# Designing a nanobody against a cyanobacterial TPR repeat-containing protein

The target is a TPR repeat-containing protein from Cyanophyceae, or possibly one domain of it: MKYQTISEMENLIAAFNNCTLPRCKWHHVAHLTVALWYLSQYKEQEAISRLRQGIQQYNAAMGIKTTKDGGYHETMTLFWIQIVHHYLLAAVARNSLLEFANGLIQTYGDKNLPLKYYSRDLLMSWEARSNWIEPDLKPLDI

The starting binder is a nanobody (VHH): QVQLVETGGGLVQPGGSLRLSCTASGFTKDINVGTWYRQAPGKQRELVAVIMSDGGRTNYTDSVRGRFTISRDNTKNMVYLQMNSLKPEDTAVYYCNVNLIDSWGQGTQVTVSS

Modelled complex:
């Protein structure tokens, strides 16, 4: 997927923030886009706090409950925030938020990246869903 | 509306120094991401330097590493680019940005010439 205009991104971000984004559009690319925006606007710890709260508010509005098999996932959330934060700091030839987002999607569009670092059993555990857990397969050296 | 104003450009001899300043008029948030870009004639605009508010972390394109220093002043909502050991290939219009907003200033011309 690739954004053609900054307005597409802004509309998605606004719809997430006001909890009107359809659930079917809250896909991996949308997660990356919203994370990039928050990390561009706020220091990492504040961005994490706002994203944690925003995702939980969005899930509540959509009727998505946190269970063993779905809903909010703390380890996955913080994993992807670290990836996006690293991407943002890297001095790549990007001229705009739109180009940053499209480059991020091109580089990290595979939602299964965490499985290179975590066993499936650990990632699916209640502990990983409720708290940050360090990877068990490969350290995240970023 | 946020307006980005770049100042500090000029004509300088090779080996010289310039300090660029970026003012974000009408910007009410803290600057979290500060960036400098440049565009030489006939080339695409390229990222030169980035500074993150988290711990003052910075990064640079390879061609300027060790010669340029990006910095910011949160109390004045300013981003700076100190350019030392300037070379003719640094000749360009320099643009700043804050928090990756979709707005651009006029830029400031830097010309390095004998």
């Amino acid at each position: 997927m690739k954004y053609q205009t900054i307005s597409e991104m802004e509309n998605l971000i606004a719809a997430f923030n006001n909890c009107t984004l359809p659930r079917c559009k809250w896909h991996h690319v949308a997660h990356l886009t919203v994370a990039l925006w928050y990390l561009s606007q706020y220091k990492e710890q504040e961005a994490i706090s706002r994203l944690r709260q925003g995702i939980q508010q969005y899930n509540a509005a959509m009727g998505i409950k946190t269970t063993k098999d779905g809903g909010y996932h703390e380890t996955m959330t913080l994993f992807w925030i670290q990836i996006v934060h690293h991407y943002l700091l890297a001095a790549v030839a990007r001229n705009s938020l739109l180009e940053f987002a499209n480059g991020l999607i091109q580089t990290y569009g595979d939602k299964n990246l965490p499985l290179k670092y975590y066993s499936r059993d650990l990632l699916m555990s209640w502990e990983a869903r409720s708290n940050w857990i360090e990877p068990d397969l490969k350290p995240l050296d970023i | 509306q946020v307006q980005l104003v770049e100042t500090g450009g000029g004509l300088v001899q090779p080996g010289g120094s310039l300090r660029l300043s970026c003012t974000a008029s009408g910007f009410t948030k803290d600057i979290n991401v500060g960036t400098w870009y440049r565009q030489a004639p006939g080339k695409q605009r390229e990222l030169v330097a980035v500074i993150m508010s988290d711990g003052g972390r910075t990064n640079y394109t390879d061609s300027v590493r060790g010669r340029f220093t990006i910095s910011r002043d949160n109390t004045k909502n300013m981003v700076y680019l100190q350019m030392n050991s300037l070379k003719p290939e640094d000749t360009a219009v320099y643009y700043c940005n804050v928090n990756l907003i979709d707005s651009w200033g006029q830029g400031t011309q830097v010309t390095v010439s004998s």

Numbering is sequential along each chain. The binder's CDR1 loop meets the target at Leu39 to Lys43, where a helix runs into a loop. CDR2 reaches target Lys43, Glu44 and a helix bearing His85, Leu88 and Leu89. CDR3 touches target Ser40, Gln41, Leu97 and Phe100, while the framework meets target Val92 and Asn95.

All structures and binding effects here are computed, not measured. Each trial mutates the best design so far, called the reference.

## Trial 1: N32M and R57K

Binder Asn32 hydrogen-bonds to the target backbone at Leu39, Tyr42 and Lys43, and binder Arg57 rests against target Leu89. The variant is predicted to bind worse, so the starting design remains the reference.

Lys57 keeps its contact, but Met32 loses the hydrogen bonds, and binder Ser53 and Asn99 lose packing. Methionine's lack of an amide is the likely cause.

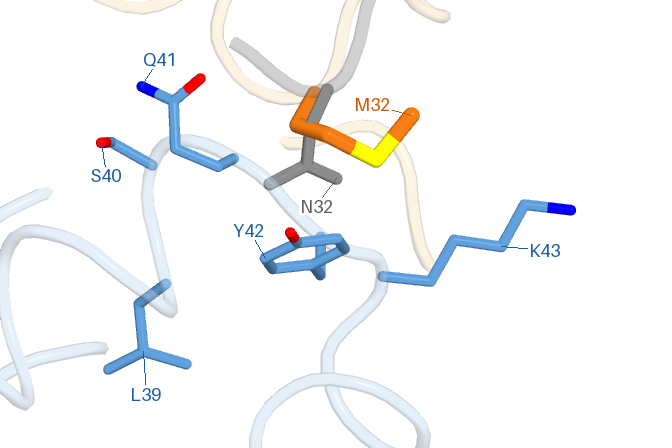
N32M beside target Leu39 to Lys43, with the old side chain gray, the new one orange and target residues blue. These views use one predicted model apiece and draw its polar contacts as dashes; the text goes by what most predictions agree on, which may be fewer bonds.

## Trial 2: V33M and V50L

Binder Val33 touches target Ser40, and binder Val50 touches target Leu89. The pair improves predicted binding and is carried forward.

Met33 now reaches target Leu88 and Phe100, while Leu50 only grazes the target. A long, flexible side chain entering a hydrophobic patch plausibly helps, although neither mutation is tested alone.

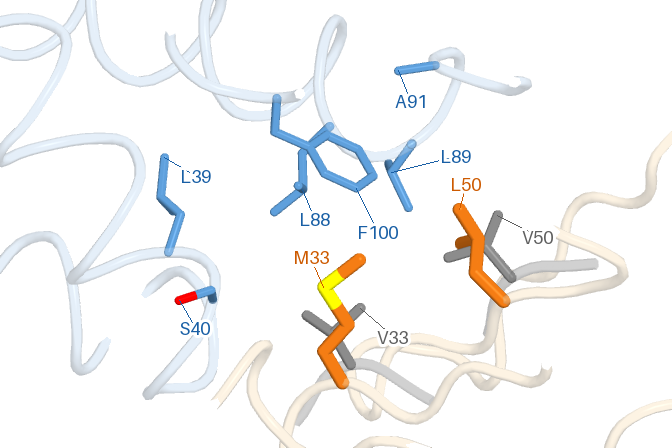
V33M and V50L with target Ser40, Leu88, Leu89 and Phe100.

## Trial 3: K29F, M33I and L50V

Binder Lys29 hydrogen-bonds to target Gln41, while binder Met33 and Leu50 lie by the hydrophobic patch. At first pass, these mutations seem to hurt predicted binding badly, and the reference stands.

No reliable pose emerges. Valine at 50 is tolerated in the starting design, so suspicion falls on phenylalanine's inability to replace the hydrogen bond or on isoleucine's shorter reach.

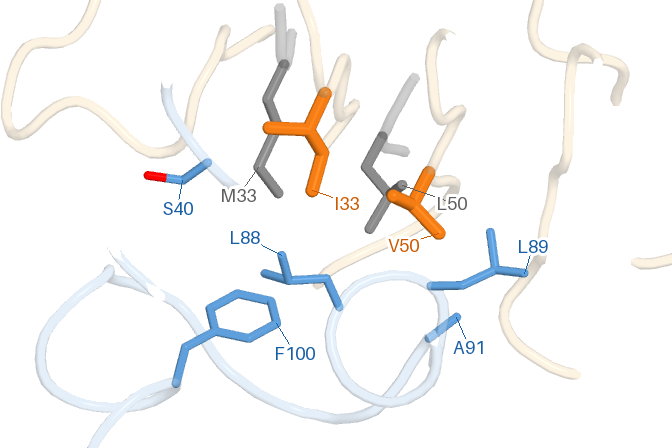
M33I and L50V with target Leu88, Leu89 and Phe100.

## Trial 4: L100K and D102W

In CDR3, Leu100 packs against target Ser40, Leu97 and Phe100, and Asp102 touches target Ile6 near the like-charged Glu10. If these mutations go ahead, the reference is expected to be much the better binder, so it stays.

The variant cannot be placed with confidence. Burying lysine's charge among nonpolar groups may be costly, and tryptophan may be too bulky.

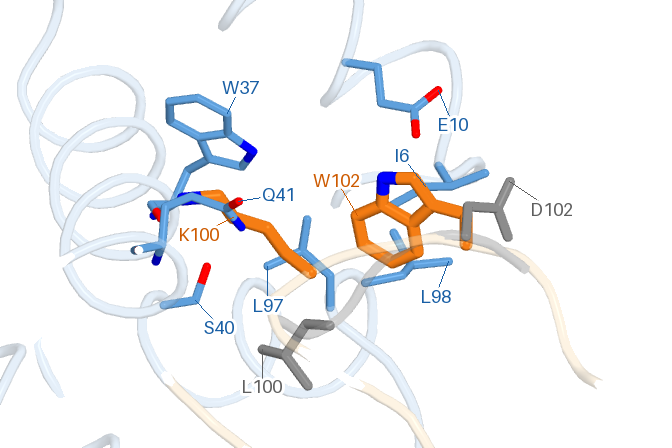
L100K and D102W laid onto the reference pose, near target Ile6, Glu10, Ser40 and Leu97.

## Trial 5: N32D, N99Y and L100A

Binder Asn32 bonds to the target backbone, Asn99 bonds through its own backbone to target Gln41, and Leu100 supplies hydrophobic packing. By prediction, the combination probably impairs binding severely, and it is dropped.

Without a dependable pose, only chemistry guides us: aspartate cannot donate hydrogen bonds as an amide does, alanine fills less space, and tyrosine needs more.

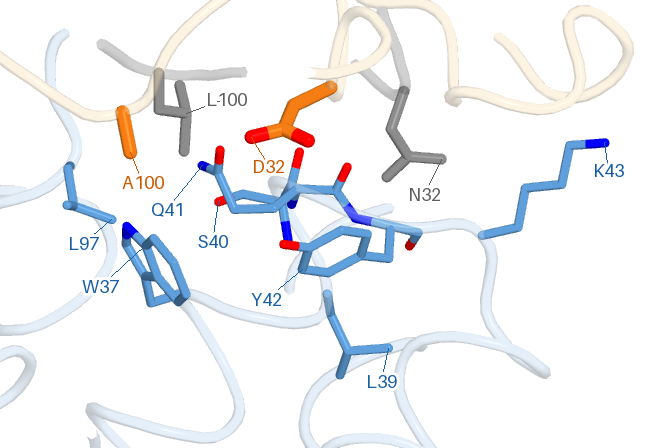
N32D and L100A laid onto the reference pose, near target Leu39 to Lys43 and Leu97.

## Trial 6: K29L, N32Q and D54E

Binder Lys29 and Asn32 hold the target segment around Gln41. Binder Asp54 lies against target Lys43 and bonds to the backbone of target Glu44. The variant is predicted to bind far worse and is discarded.

Leu29 loses its hydrogen bond, Gln32 bonds only to target Lys43, and Glu54 keeps its bond but sits near target Glu44's negative charge. Lost bonds and repulsion may both contribute.

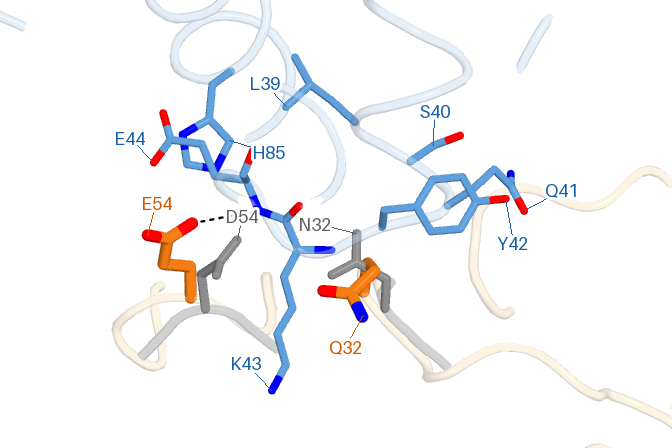
N32Q and D54E with target Leu39 to Glu44 and His85.

## Trial 7: K29H, N32Q and D102M

The same CDR1 hydrogen-bonding residues change, now with binder Asp102, which lies by target Ile6 and Glu10. The set weakens predicted binding, leaving the reference unchanged.

Met102 packs against target Ile6, Glu10 and Leu97, but His29 merely brushes target Gln41, and Gln32 again bonds only to target Lys43. The new packing apparently cannot repay the lost bonds.

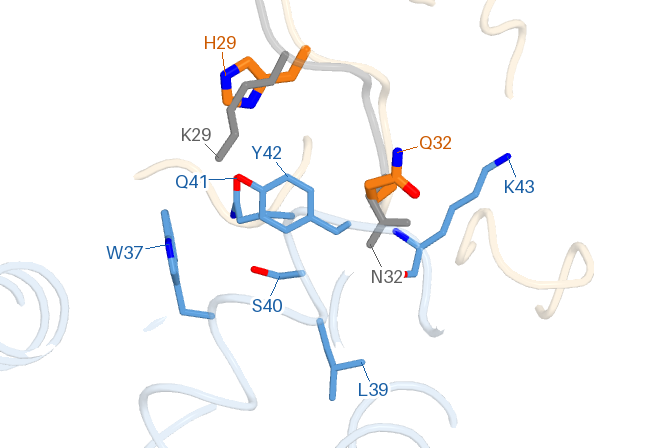
N32Q and K29H with target Trp37 and Leu39 to Lys43.

## Trial 8: D30E and N32Q

In CDR1, Asp30 hardly contacts target Gln41, while Asn32 bonds along the target backbone. On a first look, the pair seems neutral for predicted binding and is not kept.

Glu30 forms a salt bridge with target Lys43, with no net gain for the pair. Gln32 bonds to the backbone of target Leu39, Tyr42 and Lys43, suggesting that the longer amide can serve, perhaps provided binder Lys29 remains.

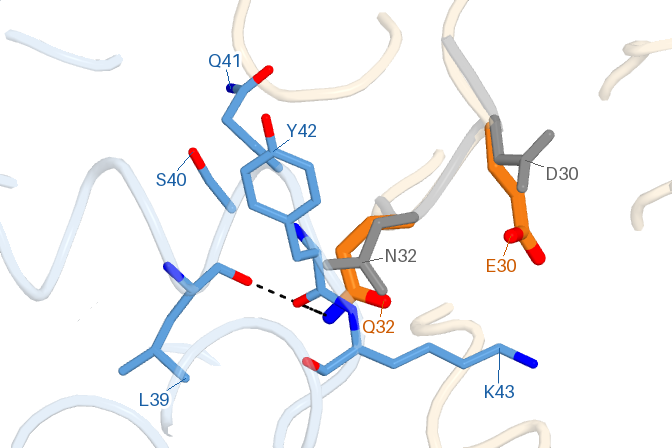
N32Q and D30E with target Leu39 to Lys43.

## Trial 9: D54E and N99Y

Binder Asp54 sits against target Lys43 and Glu44, and binder Asn99 against target Gln41. If both change, the reference is predicted to remain far the better binder, so it is retained.

The pose is uncertain. Both side chains grow, and either could crowd a closely fitted polar contact.

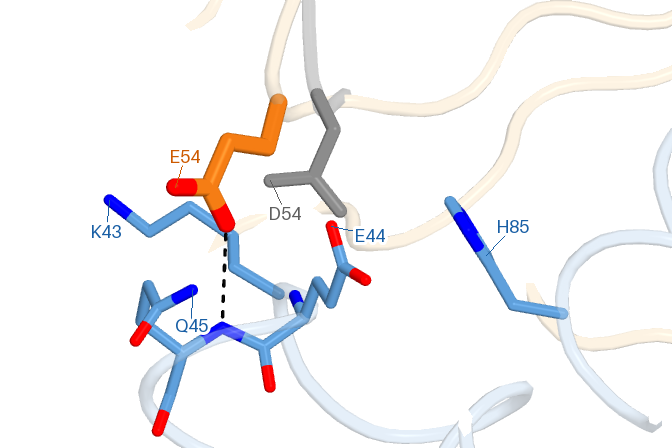
D54E with target Lys43, Glu44, Gln45 and His85.

## Trial 10: S53K and D54E

The CDR2 neighbours Ser53 and Asp54 both touch target Lys43. The pair probably impairs binding greatly, by computation, and is set aside.

No trustworthy contacts are available. Lys53 might repel target Lys43, while Glu54 might push its charge toward target Glu44.

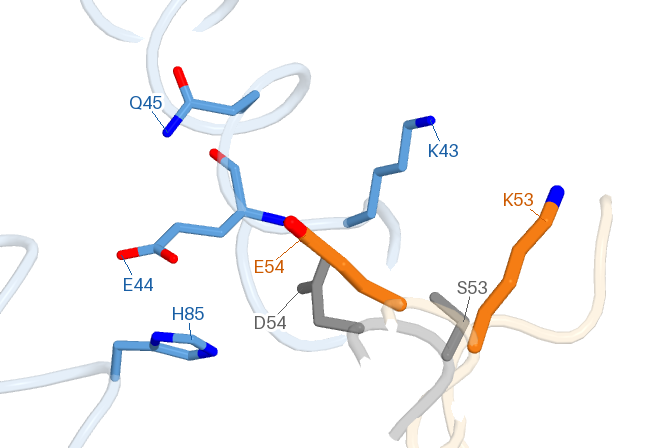
D54E and S53K with target Lys43, Glu44 and His85.

## Trial 11: N32D and D54N

Binder Asn32 and Asp54, both bonded to the target backbone, trade amide and acid. The variant is predicted to bind far worse, and the reference holds.

It finds no convincing pose. Size and net charge hardly change, so the placement of hydrogen-bond donors and acceptors probably matters at one or both positions.

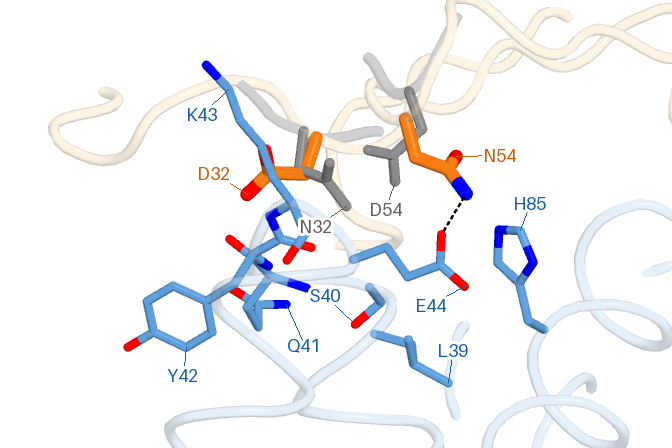
N32D and D54N with target Leu39 to Glu44 and His85.

## Trial 12: N32Q, G56D and R57K

Binder Asn32 bonds to the target backbone, Gly56 has no lasting target contact, and Arg57 leans on target Leu89. Together the mutations improve predicted binding, giving a new reference.

Gln32 bonds as in trial 8, Lys57 still meets target Leu89, and Asp56 makes no stable contact. These contacts do not explain the gain.

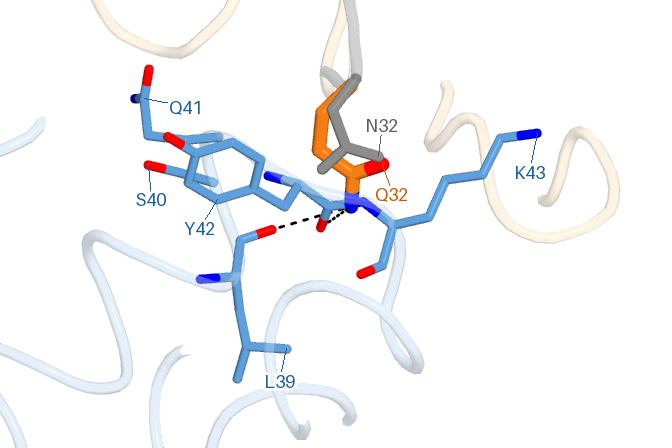
N32Q with target Leu39 to Lys43.

## Trial 13: D30E and G55E

Binder Asp30 skims target Gln41, and Gly55 in CDR2 has no regular target partner. At first pass, the pair seems to help predicted binding, and it joins the reference.

Glu30 only brushes target Gln41 and Lys43, this time without a salt bridge, and Glu55 remains unengaged. Binder Leu47 gains contact with target Arg94, but the cause of the improvement is unclear.

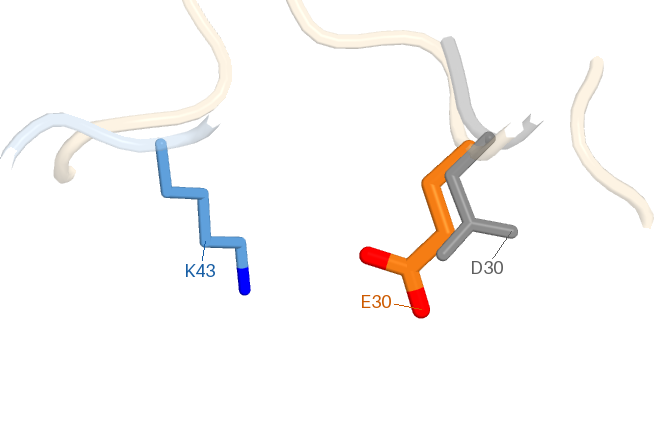
D30E with target Lys43.

## Trial 14: E30Q, Q32F and L100Y

Binder Glu30 is peripheral, Gln32 bonds to the target backbone, and Leu100 meets target Ser40, Leu97 and Phe100. If these mutations go ahead, the reference is expected to bind much better than the variant, so they are rejected.

The pose is unresolved. Phenylalanine cannot make the amide's hydrogen bonds, and either aromatic ring may be too large for its site.

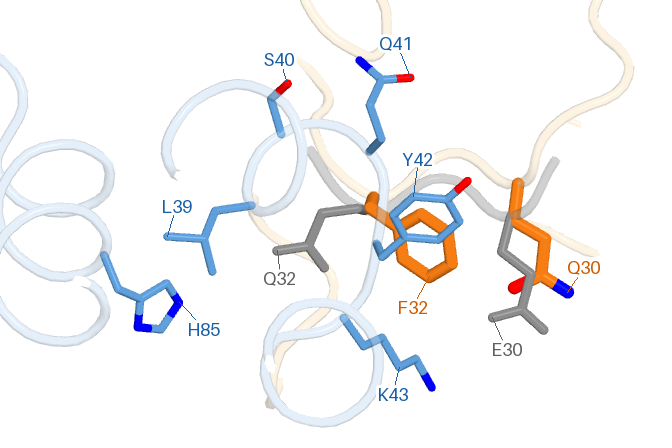
Q32F and E30Q with target Leu39 to Lys43 and His85.

## Trial 15: L50D, D54E and T58I

In CDR2, Leu50 packs against target Leu89, which Thr58 only grazes. Binder Asp54 bonds to target His85 and the backbone of target Glu44. The set probably impairs binding severely, as modelled, and is not adopted.

No pose is credible. Likely liabilities are a charge facing target Leu89 and the longer acid at 54.

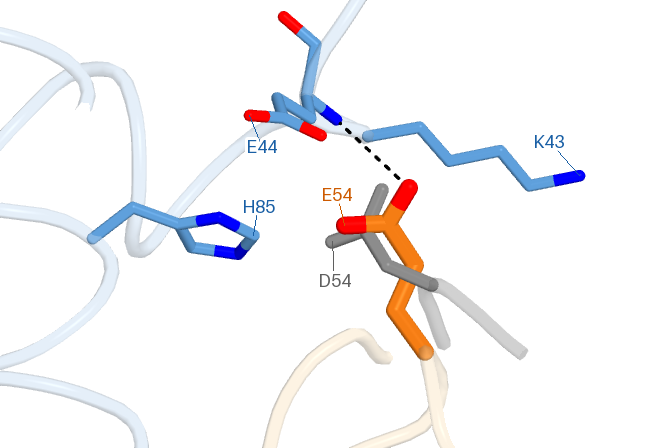
D54E with target Lys43, Glu44 and His85.

## The resulting design

The best design comes from trial 13 and carries D30E, N32Q, V33M, V50L, G55E, G56D and R57K. It is predicted to bind far better than the start, with a confidently modelled interface.

Its sequence is: QVQLVETGGGLVQPGGSLRLSCTASGFTKEIQMGTWYRQAPGKQRELVALIMSDEDKTNYTDSVRGRFTISRDNTKNMVYLQMNSLKPEDTAVYYCNVNLIDSWGQGTQVTVSS

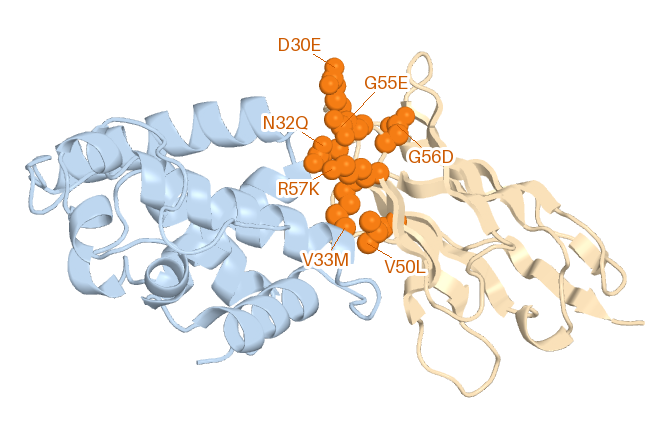
The final complex, with the target pale blue, the binder pale orange and side chains that differ from the start as orange spheres.

## What this target wants from a binder

Along target Leu39 to Glu44, the predictions favor precise hydrogen bonding: an amide, asparagine or glutamine, at binder position 32, supported by binder Lys29, Asp54 and Asn99. Every variant replacing Asp54 fares far worse, even with glutamate or asparagine.

Against target Leu88, Leu89, Leu97 and Phe100, they favor nonpolar, nonaromatic side chains: binder Met33, Leu50, Met52 and Leu100. Acids are accommodated at the binder's peripheral positions 30, 55 and 56.

The predictions argue against charge at binder position 50 or 100, lysine at 53, aromatic rings at 32, 99 or 100, and loss of Lys29 or the amide at 32. Since mutations always come in groups, each single-position preference remains an inference.